Biochemist: The target is a ferrous iron transporter FeoA-like domain-containing protein from Bacillota.

Target sequence: MSIDGGCLSLISLSDVSTGAYCHIAAVELEGLLRRRILDLGMIPGTLVKCVRRSAAGDPIAFAVRGSTIALRNEDARCIKVYPTN

Starting nanobody, numbered sequentially along the chain: EVQLVESGGGLVKPGGSLRLSCAASGFTLSNYLMAWFRQAPGKEREFVSAIFPDGITNYADSVKGRFTISRDNAKNSLYLQMNSLRAEDTAVYYCARVELGFLTSRGLPPKYWGQGTLVTVSS

A model of the two together, with the target as the first chain:
């Protein structure tokens, strides 16, 4: 999506390929899950790697600041990121 | 007051090189996501390259391998080295500070822009 003045490419964390890196742009989750995600260091500007996906495709594992966080696809969809290329 | 001032644009032949500079004042450049955008006549402004506070860089596919973004913290300046220039690189180039945010980063334009510097690639 493009806006006035242009923009960086922004995708959902759920769309990051296995093995790929990205930087957190915004966390659009709410409630206790949002709080936990932010407390674990998944904040704007943070580098994240998609480590693996389960055979069912859900949950998805991400490496963040030396920890691994598992997120359901629907929750990862609410985290916007800039893909590293 | 936040200010960004681009320089280094000019007329260059295809295959040539230019180095763009962006002097930042009012903030420490290396603490922010900094980017170059460009706007060709009749087209929307498009992303060229970015450098994150951690030093990792991103490039648009059309410039990857030809352009290099860098910064000099001592001079509080951002640079874009442009090599192997093509006619389609002709545009006004803008330095920008990209705001990162909780719920408001839905592709909103950068809040802080320079005035731009014109690059013309022509025979």
């Amino acid at each position: 999506m493009s806006i006035d003045g242009g923009c960086l490419s922004l995708i959902s964390l759920s769309d990051v390929s296995t093995g790929a890196y990205c930087h957190i742009a915004a966390v659009e989750l709410e409630g206790l899950l949002r709080r936990r995600i932010l407390d674990l260091g998944m904040i704007p500007g943070t580098l994240v790697k998609c480590v693996r996906r389960s055979a069912a495709g859900d949950p998805i594992a991400f490496a963040v600041r030396g920890s691994t966080i598992a997120l359901r696809n629907e929750d990862a969809r609410c985290i916007k990121v800039y893909p590293t290329n | 007051e936040v200010q960004l001032v681009e320089s280094g644009g000019g007329l260059v032949k295809p295959g040539g090189s230019l180095r763009l500079s962006c002097a930042a004042s009012g903030f420490t450049l290396s603490n922010y996501l900094m980017a170059w955008f460009r706007q060709a006549p009749g087209k929307e402004r498009e992303f060229v390259s970015a450098i994150f506070p951690d030093g990792i860089t991103n490039y648009a596919d059309s410039v990857k391998g030809r352009f290099t973004i860098s910064r000099d913290n001592a001079k509080n300046s951002l640079y874009l080295q442009m090599n192997s220039l093509r006619a389609e690189d002709t545009a006004v180039y803008y330095c920008a500070r990209v705001e990162l945010g909780f719920l408001t980063s839905r592709g909103l334009p950068p809040k802080y822009w320079g005035q731009g510097t014109l690059v013309t690639v022509s025979s």

Structural biologist: Every structure and effect we discuss comes from computational prediction, not measurement.

Biochemist: In the first round, does L33I/P109G help or hurt the binder?

Structural biologist: Neither, by prediction, so the starting design remains our baseline. In CDR1, Ile33 keeps leucine's contact with target Tyr82 but loses target Leu8. In CDR3, Pro109 rests against target Ile3, whereas Gly109 makes a backbone hydrogen bond to Tyr82. Binder Phe102 also gains contacts, so gains and losses may cancel.

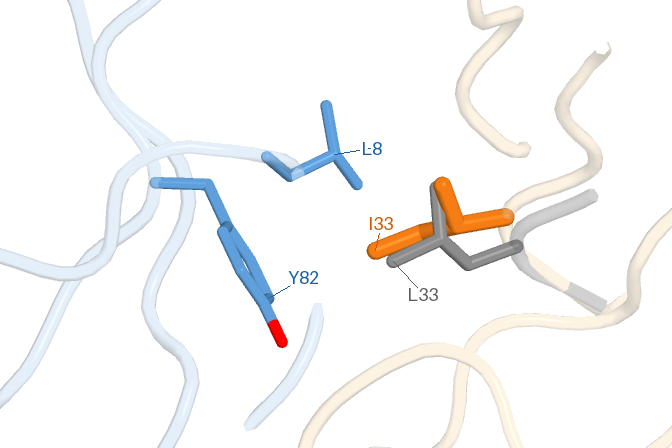
L33I beside target Leu8 and Tyr82, with the old side chain gray, the new one orange and target residues blue. These views use one predicted model apiece and draw its polar contacts as dashes; only those that persist from model to model count as bonds in the text.

Biochemist: Would L33I/N58Q make the binder better?

Structural biologist: Probably not; it looks far worse, with no reliable predicted pose. In the baseline, Asn58 of CDR2 hydrogen-bonds to the backbone of target Pro83 and Asn85. Glutamine carries the same amide one carbon farther out, which may spoil that fit, though Leu33 changes too.

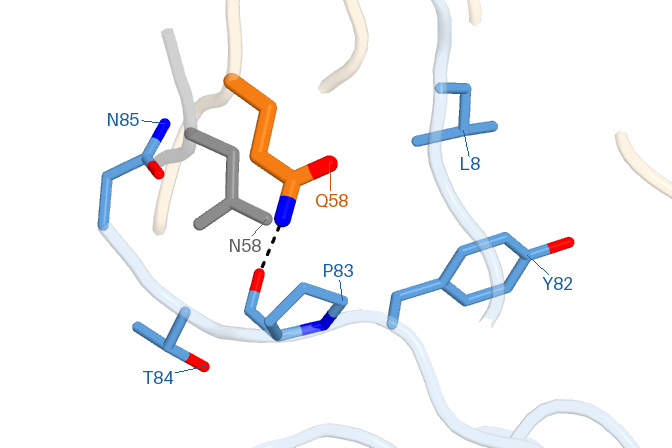
N58Q with target Leu8, Tyr82, Pro83, Thr84 and Asn85.

Biochemist: Will the target be bound less tightly after N58H/R106E?

Structural biologist: Yes, much less tightly in the prediction, and the binder's placement becomes uncertain. Binder Arg106 only grazes target Leu10, so I suspect position 58, where histidine's ring may not reproduce asparagine's hydrogen bonds.

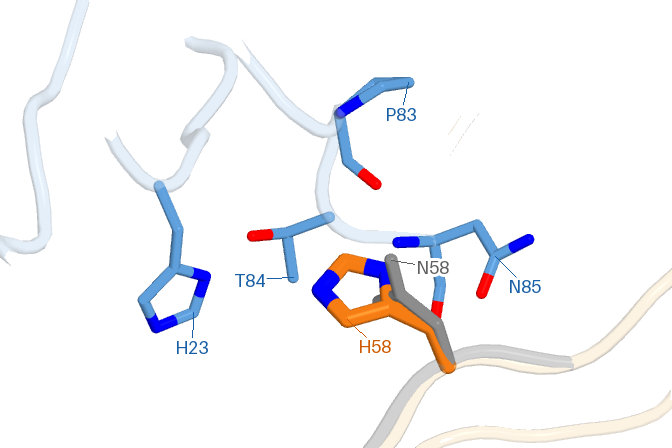
N58H overlaid on the baseline pose, with target His23, Pro83, Thr84 and Asn85.

Biochemist: True or false: G107Y/L108S would boost affinity.

Structural biologist: True, predicted affinity rises, and this becomes the baseline. In CDR3, Gly107 only brushes target Cys7 and Leu10, while Tyr107 lies against target Asp4 and Gly5. Leu108 has no consistent partner, and Ser108 lightly touches Cys7. The ring plausibly adds packing against this target loop, but neither substitution is tested alone.

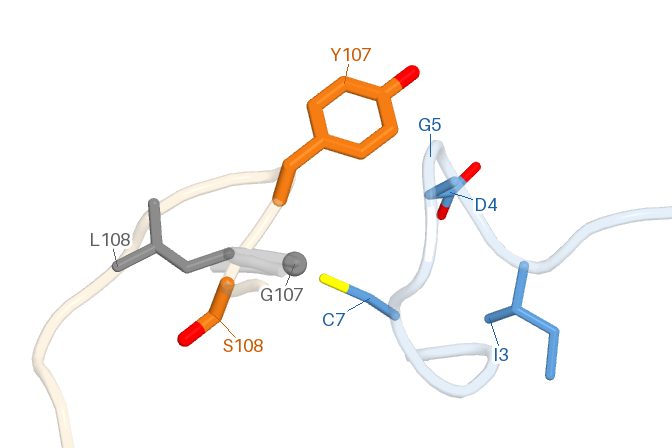
G107Y/L108S with target Ile3, Asp4, Gly5 and Cys7.

Biochemist: Relative to that baseline, is D54I/Y59V a tighter or a looser binder?

Structural biologist: Far looser, as modelled, with no dependable pose. Binder Asp54 hydrogen-bonds to target His23, which isoleucine's side chain cannot do. Binder Tyr59 bonds to target Asn85 through its backbone, which valine retains, so losing aspartate seems the likelier cause.

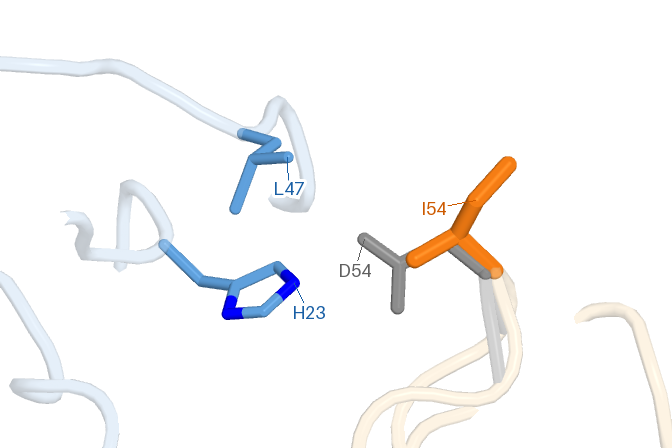
D54I overlaid on the baseline pose, with target His23 and Leu47.

Biochemist: Imagine this baseline with only L33I/N58Q added. How would its affinity compare?

Structural biologist: Predicted affinity is much lower here too. Leu33 normally meets target Leu8 and Tyr82, while Asn58 holds the target's C-terminal backbone. Reshaping both may disturb neighboring anchors, but there is no trustworthy pose to inspect.

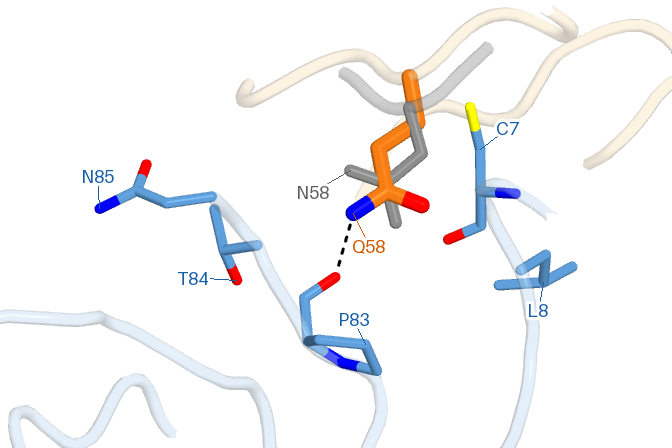
N58Q with target Cys7, Leu8, Pro83, Thr84 and Asn85.

Biochemist: Does N58Q/V98I help or hurt?

Structural biologist: It hurts predicted binding. Gln58 keeps the bond to target Pro83 but trades Asn85 for Cys7. The pose shifts, and binder Tyr59 loses Asn85 too. In CDR3, Val98 skims target Tyr82, whereas Ile98 sits against Ile3. Releasing the target's end may outweigh the new contacts.

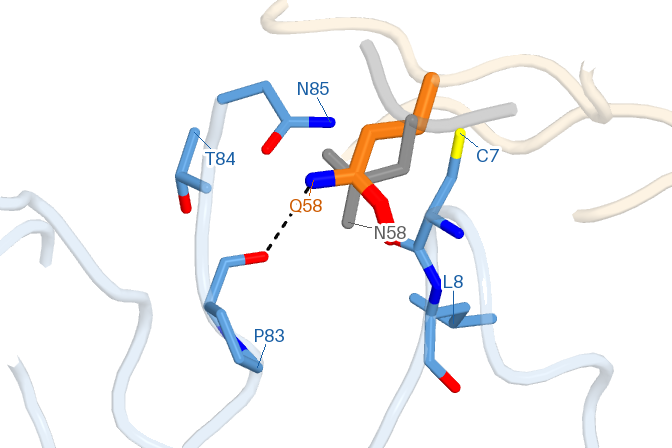
N58Q beside target Cys7, Leu8 and Pro83 through Asn85.

Biochemist: Would L33N/Y107V make the binder better?

Structural biologist: Probably not; it looks much worse, and no convincing complex is predicted. Asparagine puts a polar amide where leucine meets target Leu8 and Tyr82, and valine removes the ring lying against target Asp4 and Gly5. Either could be costly.

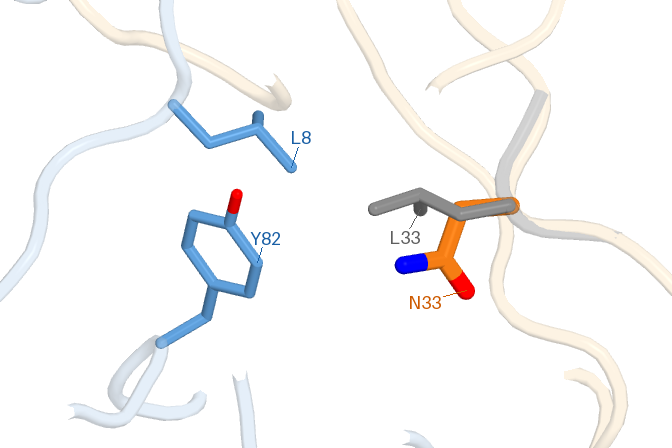
L33N overlaid on the baseline pose, with target Leu8 and Tyr82.

Biochemist: Will the target be bound less tightly after Y59F/T104Y?

Structural biologist: No, about equally tightly by prediction, so the baseline stays. Phe59 keeps the backbone bond to target Asn85, which needs no side-chain hydroxyl. Neither threonine nor tyrosine at binder position 104 engages the target consistently. Binder Leu100 loses its packing against target Ala25 at no evident net cost.

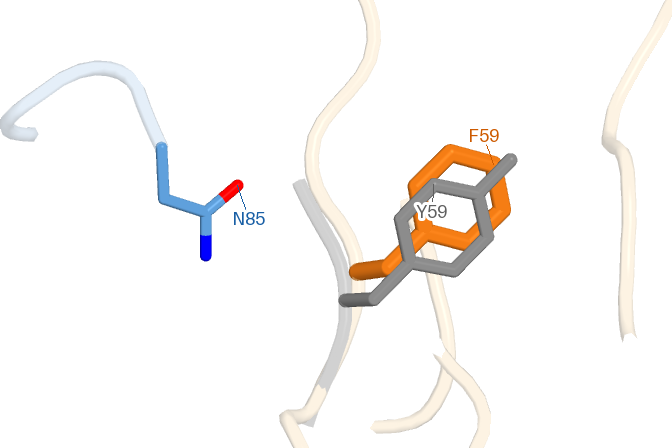
Y59F with target Asn85.

Biochemist: True or false: V98I/K111F would boost affinity.

Structural biologist: True, computed affinity goes up, and both substitutions join the baseline. In CDR3, Lys111 has no stable partner, but Phe111 settles against target Met1, as does framework Phe37. Aromatic rings suit methionine's flexible, nonpolar side chain. Ile98 grazes target Tyr82, as valine does, and also Leu8, while binder Leu100 loosens from target Ala25 and Tyr82. The Met1 patch may explain the gain, though this round cannot separate the substitutions.

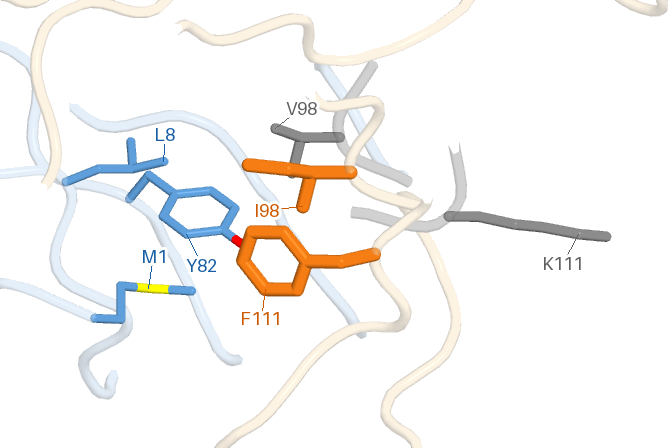
V98I/K111F with target Met1, Leu8 and Tyr82.

Biochemist: Against this new baseline, is N58Q/F102R tighter or looser?

Structural biologist: Looser, in the prediction. Gln58 bonds to target Pro83, but both it and Tyr59 lose target Asn85, and Phe111 leaves target Met1. Arg102, like phenylalanine, only skims target Ala25 and Ala26. Added packing by binder Leu100 and Leu103 apparently fails to compensate.

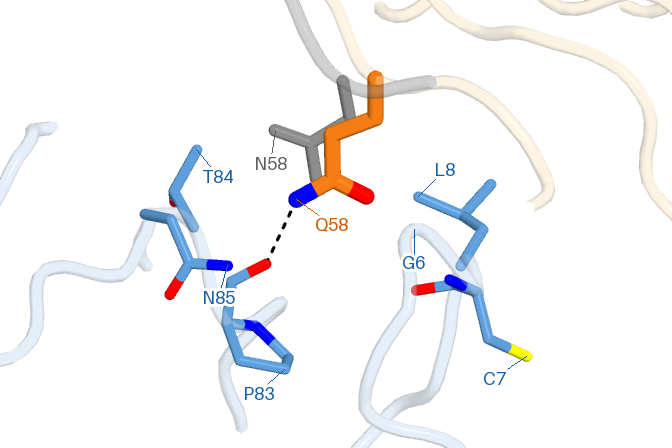
N58Q with target Gly6 through Leu8 and Pro83 through Asn85.

Biochemist: Imagine L33I/N58Q on the present baseline. How would affinity compare?

Structural biologist: It is again predicted to be far lower, without a credible pose. The revised CDR3 apparently cannot make up for altering both Leu33, against target Tyr82, and Asn58, against target Pro83 and Asn85.

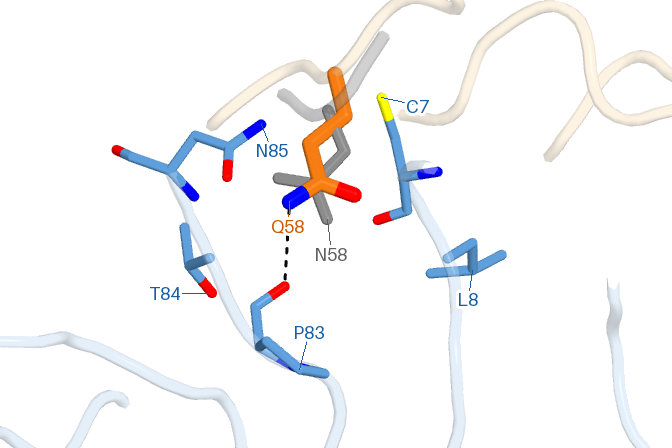
N58Q near target Cys7, Leu8, Pro83, Thr84 and Asn85.

Biochemist: Does N58Q/P109G help or hurt?

Structural biologist: It hurts badly, as modelled. Gln58 keeps target Pro83 and meets Cys7, but the bonds to Asn85 disappear, as does Phe111's contact with target Met1. Gly109 gives up proline's light touches on target Leu10 and Tyr82. Glycine might also loosen CDR3, although it is tolerated in the first round.

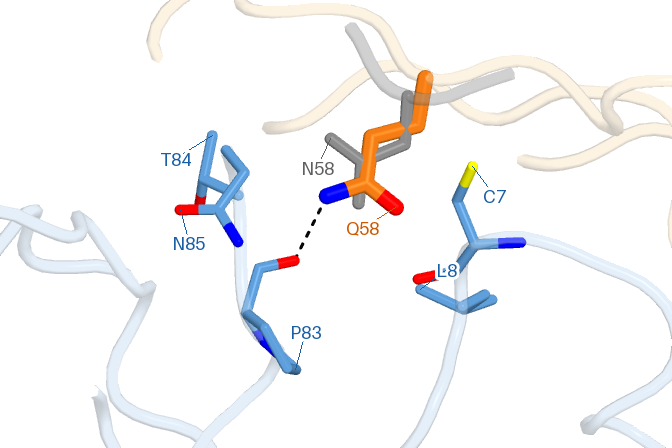
N58Q alongside target Cys7, Leu8 and Pro83 through Asn85.

Biochemist: Would L33I/M34N make the binder better?

Structural biologist: Probably not; predicted binding looks worse. Ile33 still meets target Tyr82, and neither Met34 nor Asn34 holds the target, so the contacts don't explain it. Position 34 usually faces a nanobody's core, where a polar residue could unsettle CDR1.

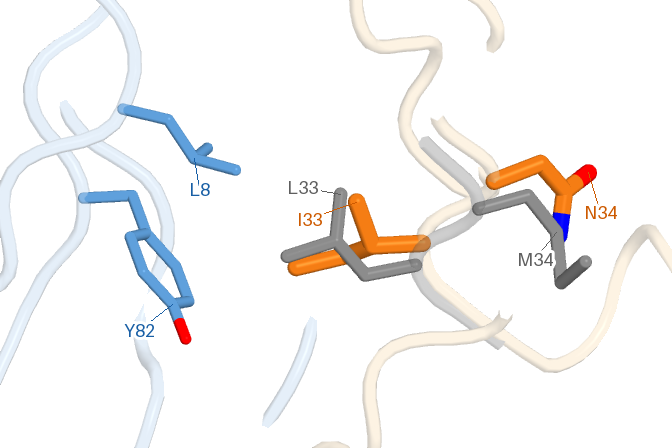
L33I/M34N with target Leu8 and Tyr82.

Biochemist: Will the target be bound less tightly after F102V/F111K?

Structural biologist: Yes, less tightly by prediction. Restoring Lys111 removes that position's packing with target Met1. Val102 brushes target Ala25 and Ala26 much as phenylalanine does, but neighboring Leu103 loses target Leu10, Ala26 and Lys80. Either loss could contribute.

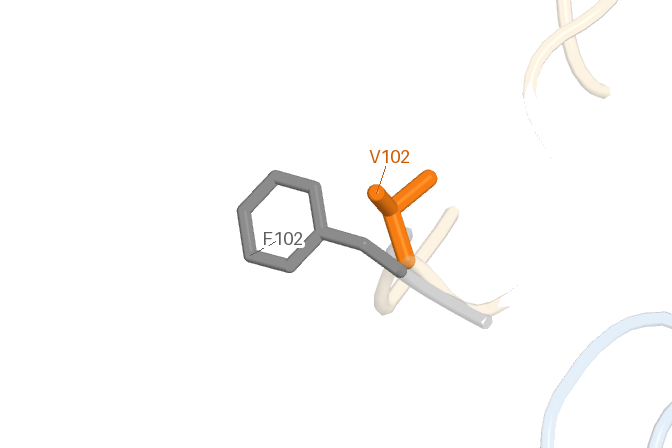
F102V, with no target residue near enough to be drawn.

Biochemist: True or false: N58K/F111K would boost affinity.

Structural biologist: False; modelled affinity falls. Lys58 bonds to the backbone of target Cys7 and Pro83, but it and Tyr59 lose Asn85. Lys111 also gives up target Met1. Like glutamine, lysine may be too long for asparagine's place.

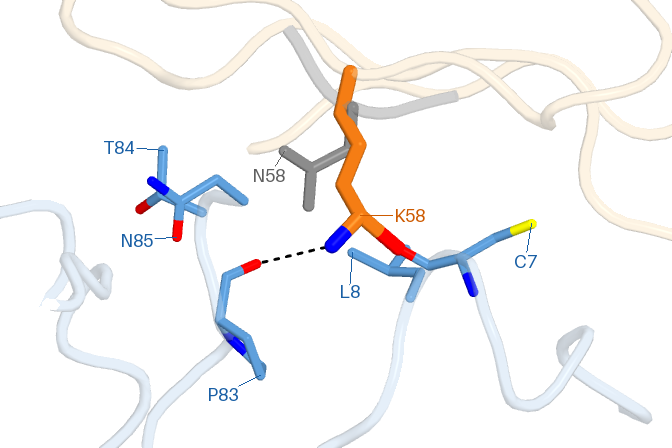
N58K with target Cys7, Leu8, Pro83, Thr84 and Asn85.

Biochemist: Relative to the baseline, is L33M/L100V tighter or looser?

Structural biologist: Much looser by prediction, with no well-defined pose. Leu33 rests on target Tyr82, and Leu100 lightly touches target Ile24, Ala25, Pro44, Gly45 and Tyr82. Both replacements remain hydrophobic, so shape and reach may matter, though I cannot apportion the loss.

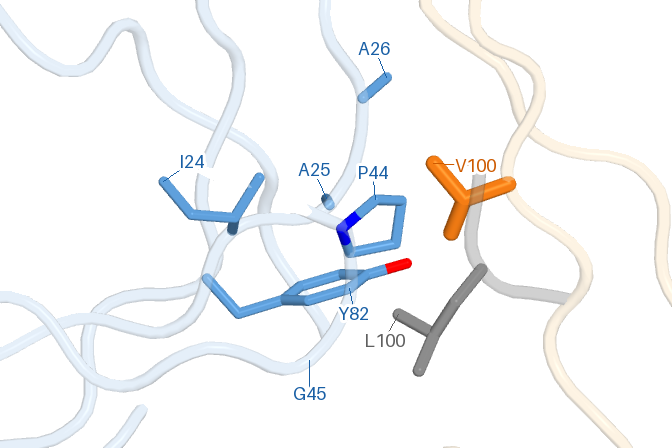
L100V with target Ile24, Ala25, Ala26, Pro44, Gly45 and Tyr82.

Biochemist: Imagine a version differing only by I56Q/R106E. How would its affinity compare?

Structural biologist: It is expected to be lower than the baseline's. In CDR2, Ile56 lies against target His23 and Leu47, while Gln56 keeps only His23. Arg106 has no regular partner here, and Glu106 just reaches target Lys80. That marginal meeting of opposite charges probably cannot repay the lost hydrophobic contact.

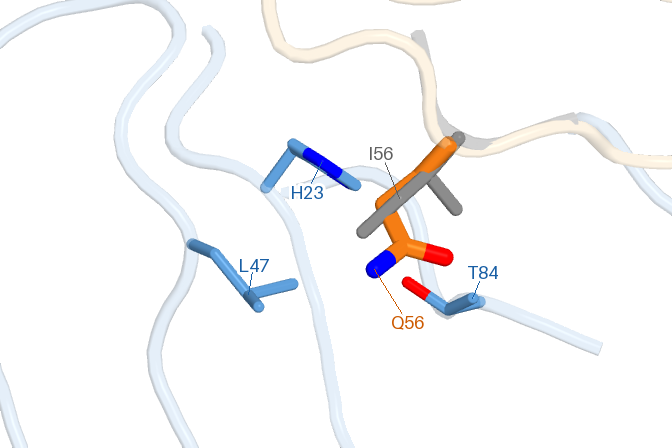
I56Q with target His23, Leu47 and Thr84.

Biochemist: Does F52N/L103Y help or hurt?

Structural biologist: It greatly hurts predicted binding, leaving the pose unresolved. Asparagine removes the CDR2 ring that sits against target His23 and Tyr82. Tyrosine may also crowd the spot where Leu103 meets target Leu10, Ala26 and Lys80.

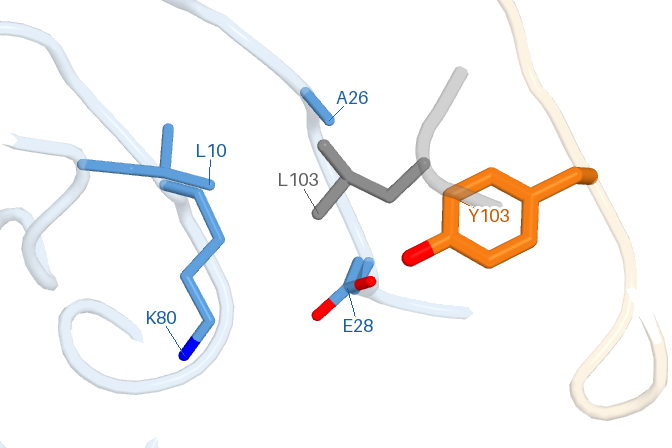
L103Y overlaid on the baseline pose, with target Leu10, Ala26, Glu28 and Lys80.

Biochemist: Which design comes out best overall?

Structural biologist: The one carrying V98I/G107Y/L108S/K111F. It is predicted to bind far better than the start, with moderate confidence in its interface.

Final sequence: EVQLVESGGGLVKPGGSLRLSCAASGFTLSNYLMAWFRQAPGKEREFVSAIFPDGITNYADSVKGRFTISRDNAKNSLYLQMNSLRAEDTAVYYCARIELGFLTSRYSPPFYWGQGTLVTVSS

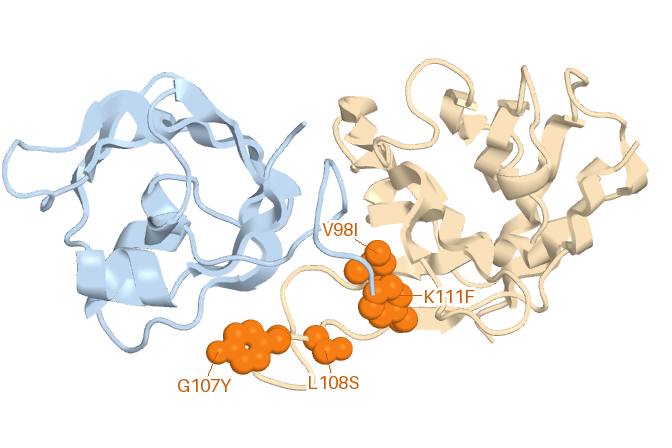
The final complex, with the target pale blue, the binder pale orange and side chains that differ from the start as orange spheres.

Biochemist: So what does this target want from a binder?

Structural biologist: The predictions favor hydrophobic packing on the target's strands: binder Leu33 and Phe52 against Tyr82, Phe52 and Ile56 against His23, Ile56 against Leu47, and Leu103 against Ala26 and Lys80. They also favor short polar side chains, with binder Asp54 bonding to His23 and Asn58 to the backbone of Pro83 and Asn85. Binder Tyr59 and Gly101 add backbone bonds to target Asn85 and Ala25.

Near the target's N-terminus, aromatics appear useful: binder Phe37 and Phe111 meet Met1, and Phe47 covers Cys7 and Leu8. Tyr107 arrives with a gain too, although its packing does not persist in the final model.

The predictions argue against lengthening or enlarging Asn58, since every variant doing so fares worse. They also discourage polar replacements at binder positions 33, 34, 52 and 56, a nonpolar one at 54, and a return to Lys111. Because the substitutions come in pairs, each single-position preference remains an inference.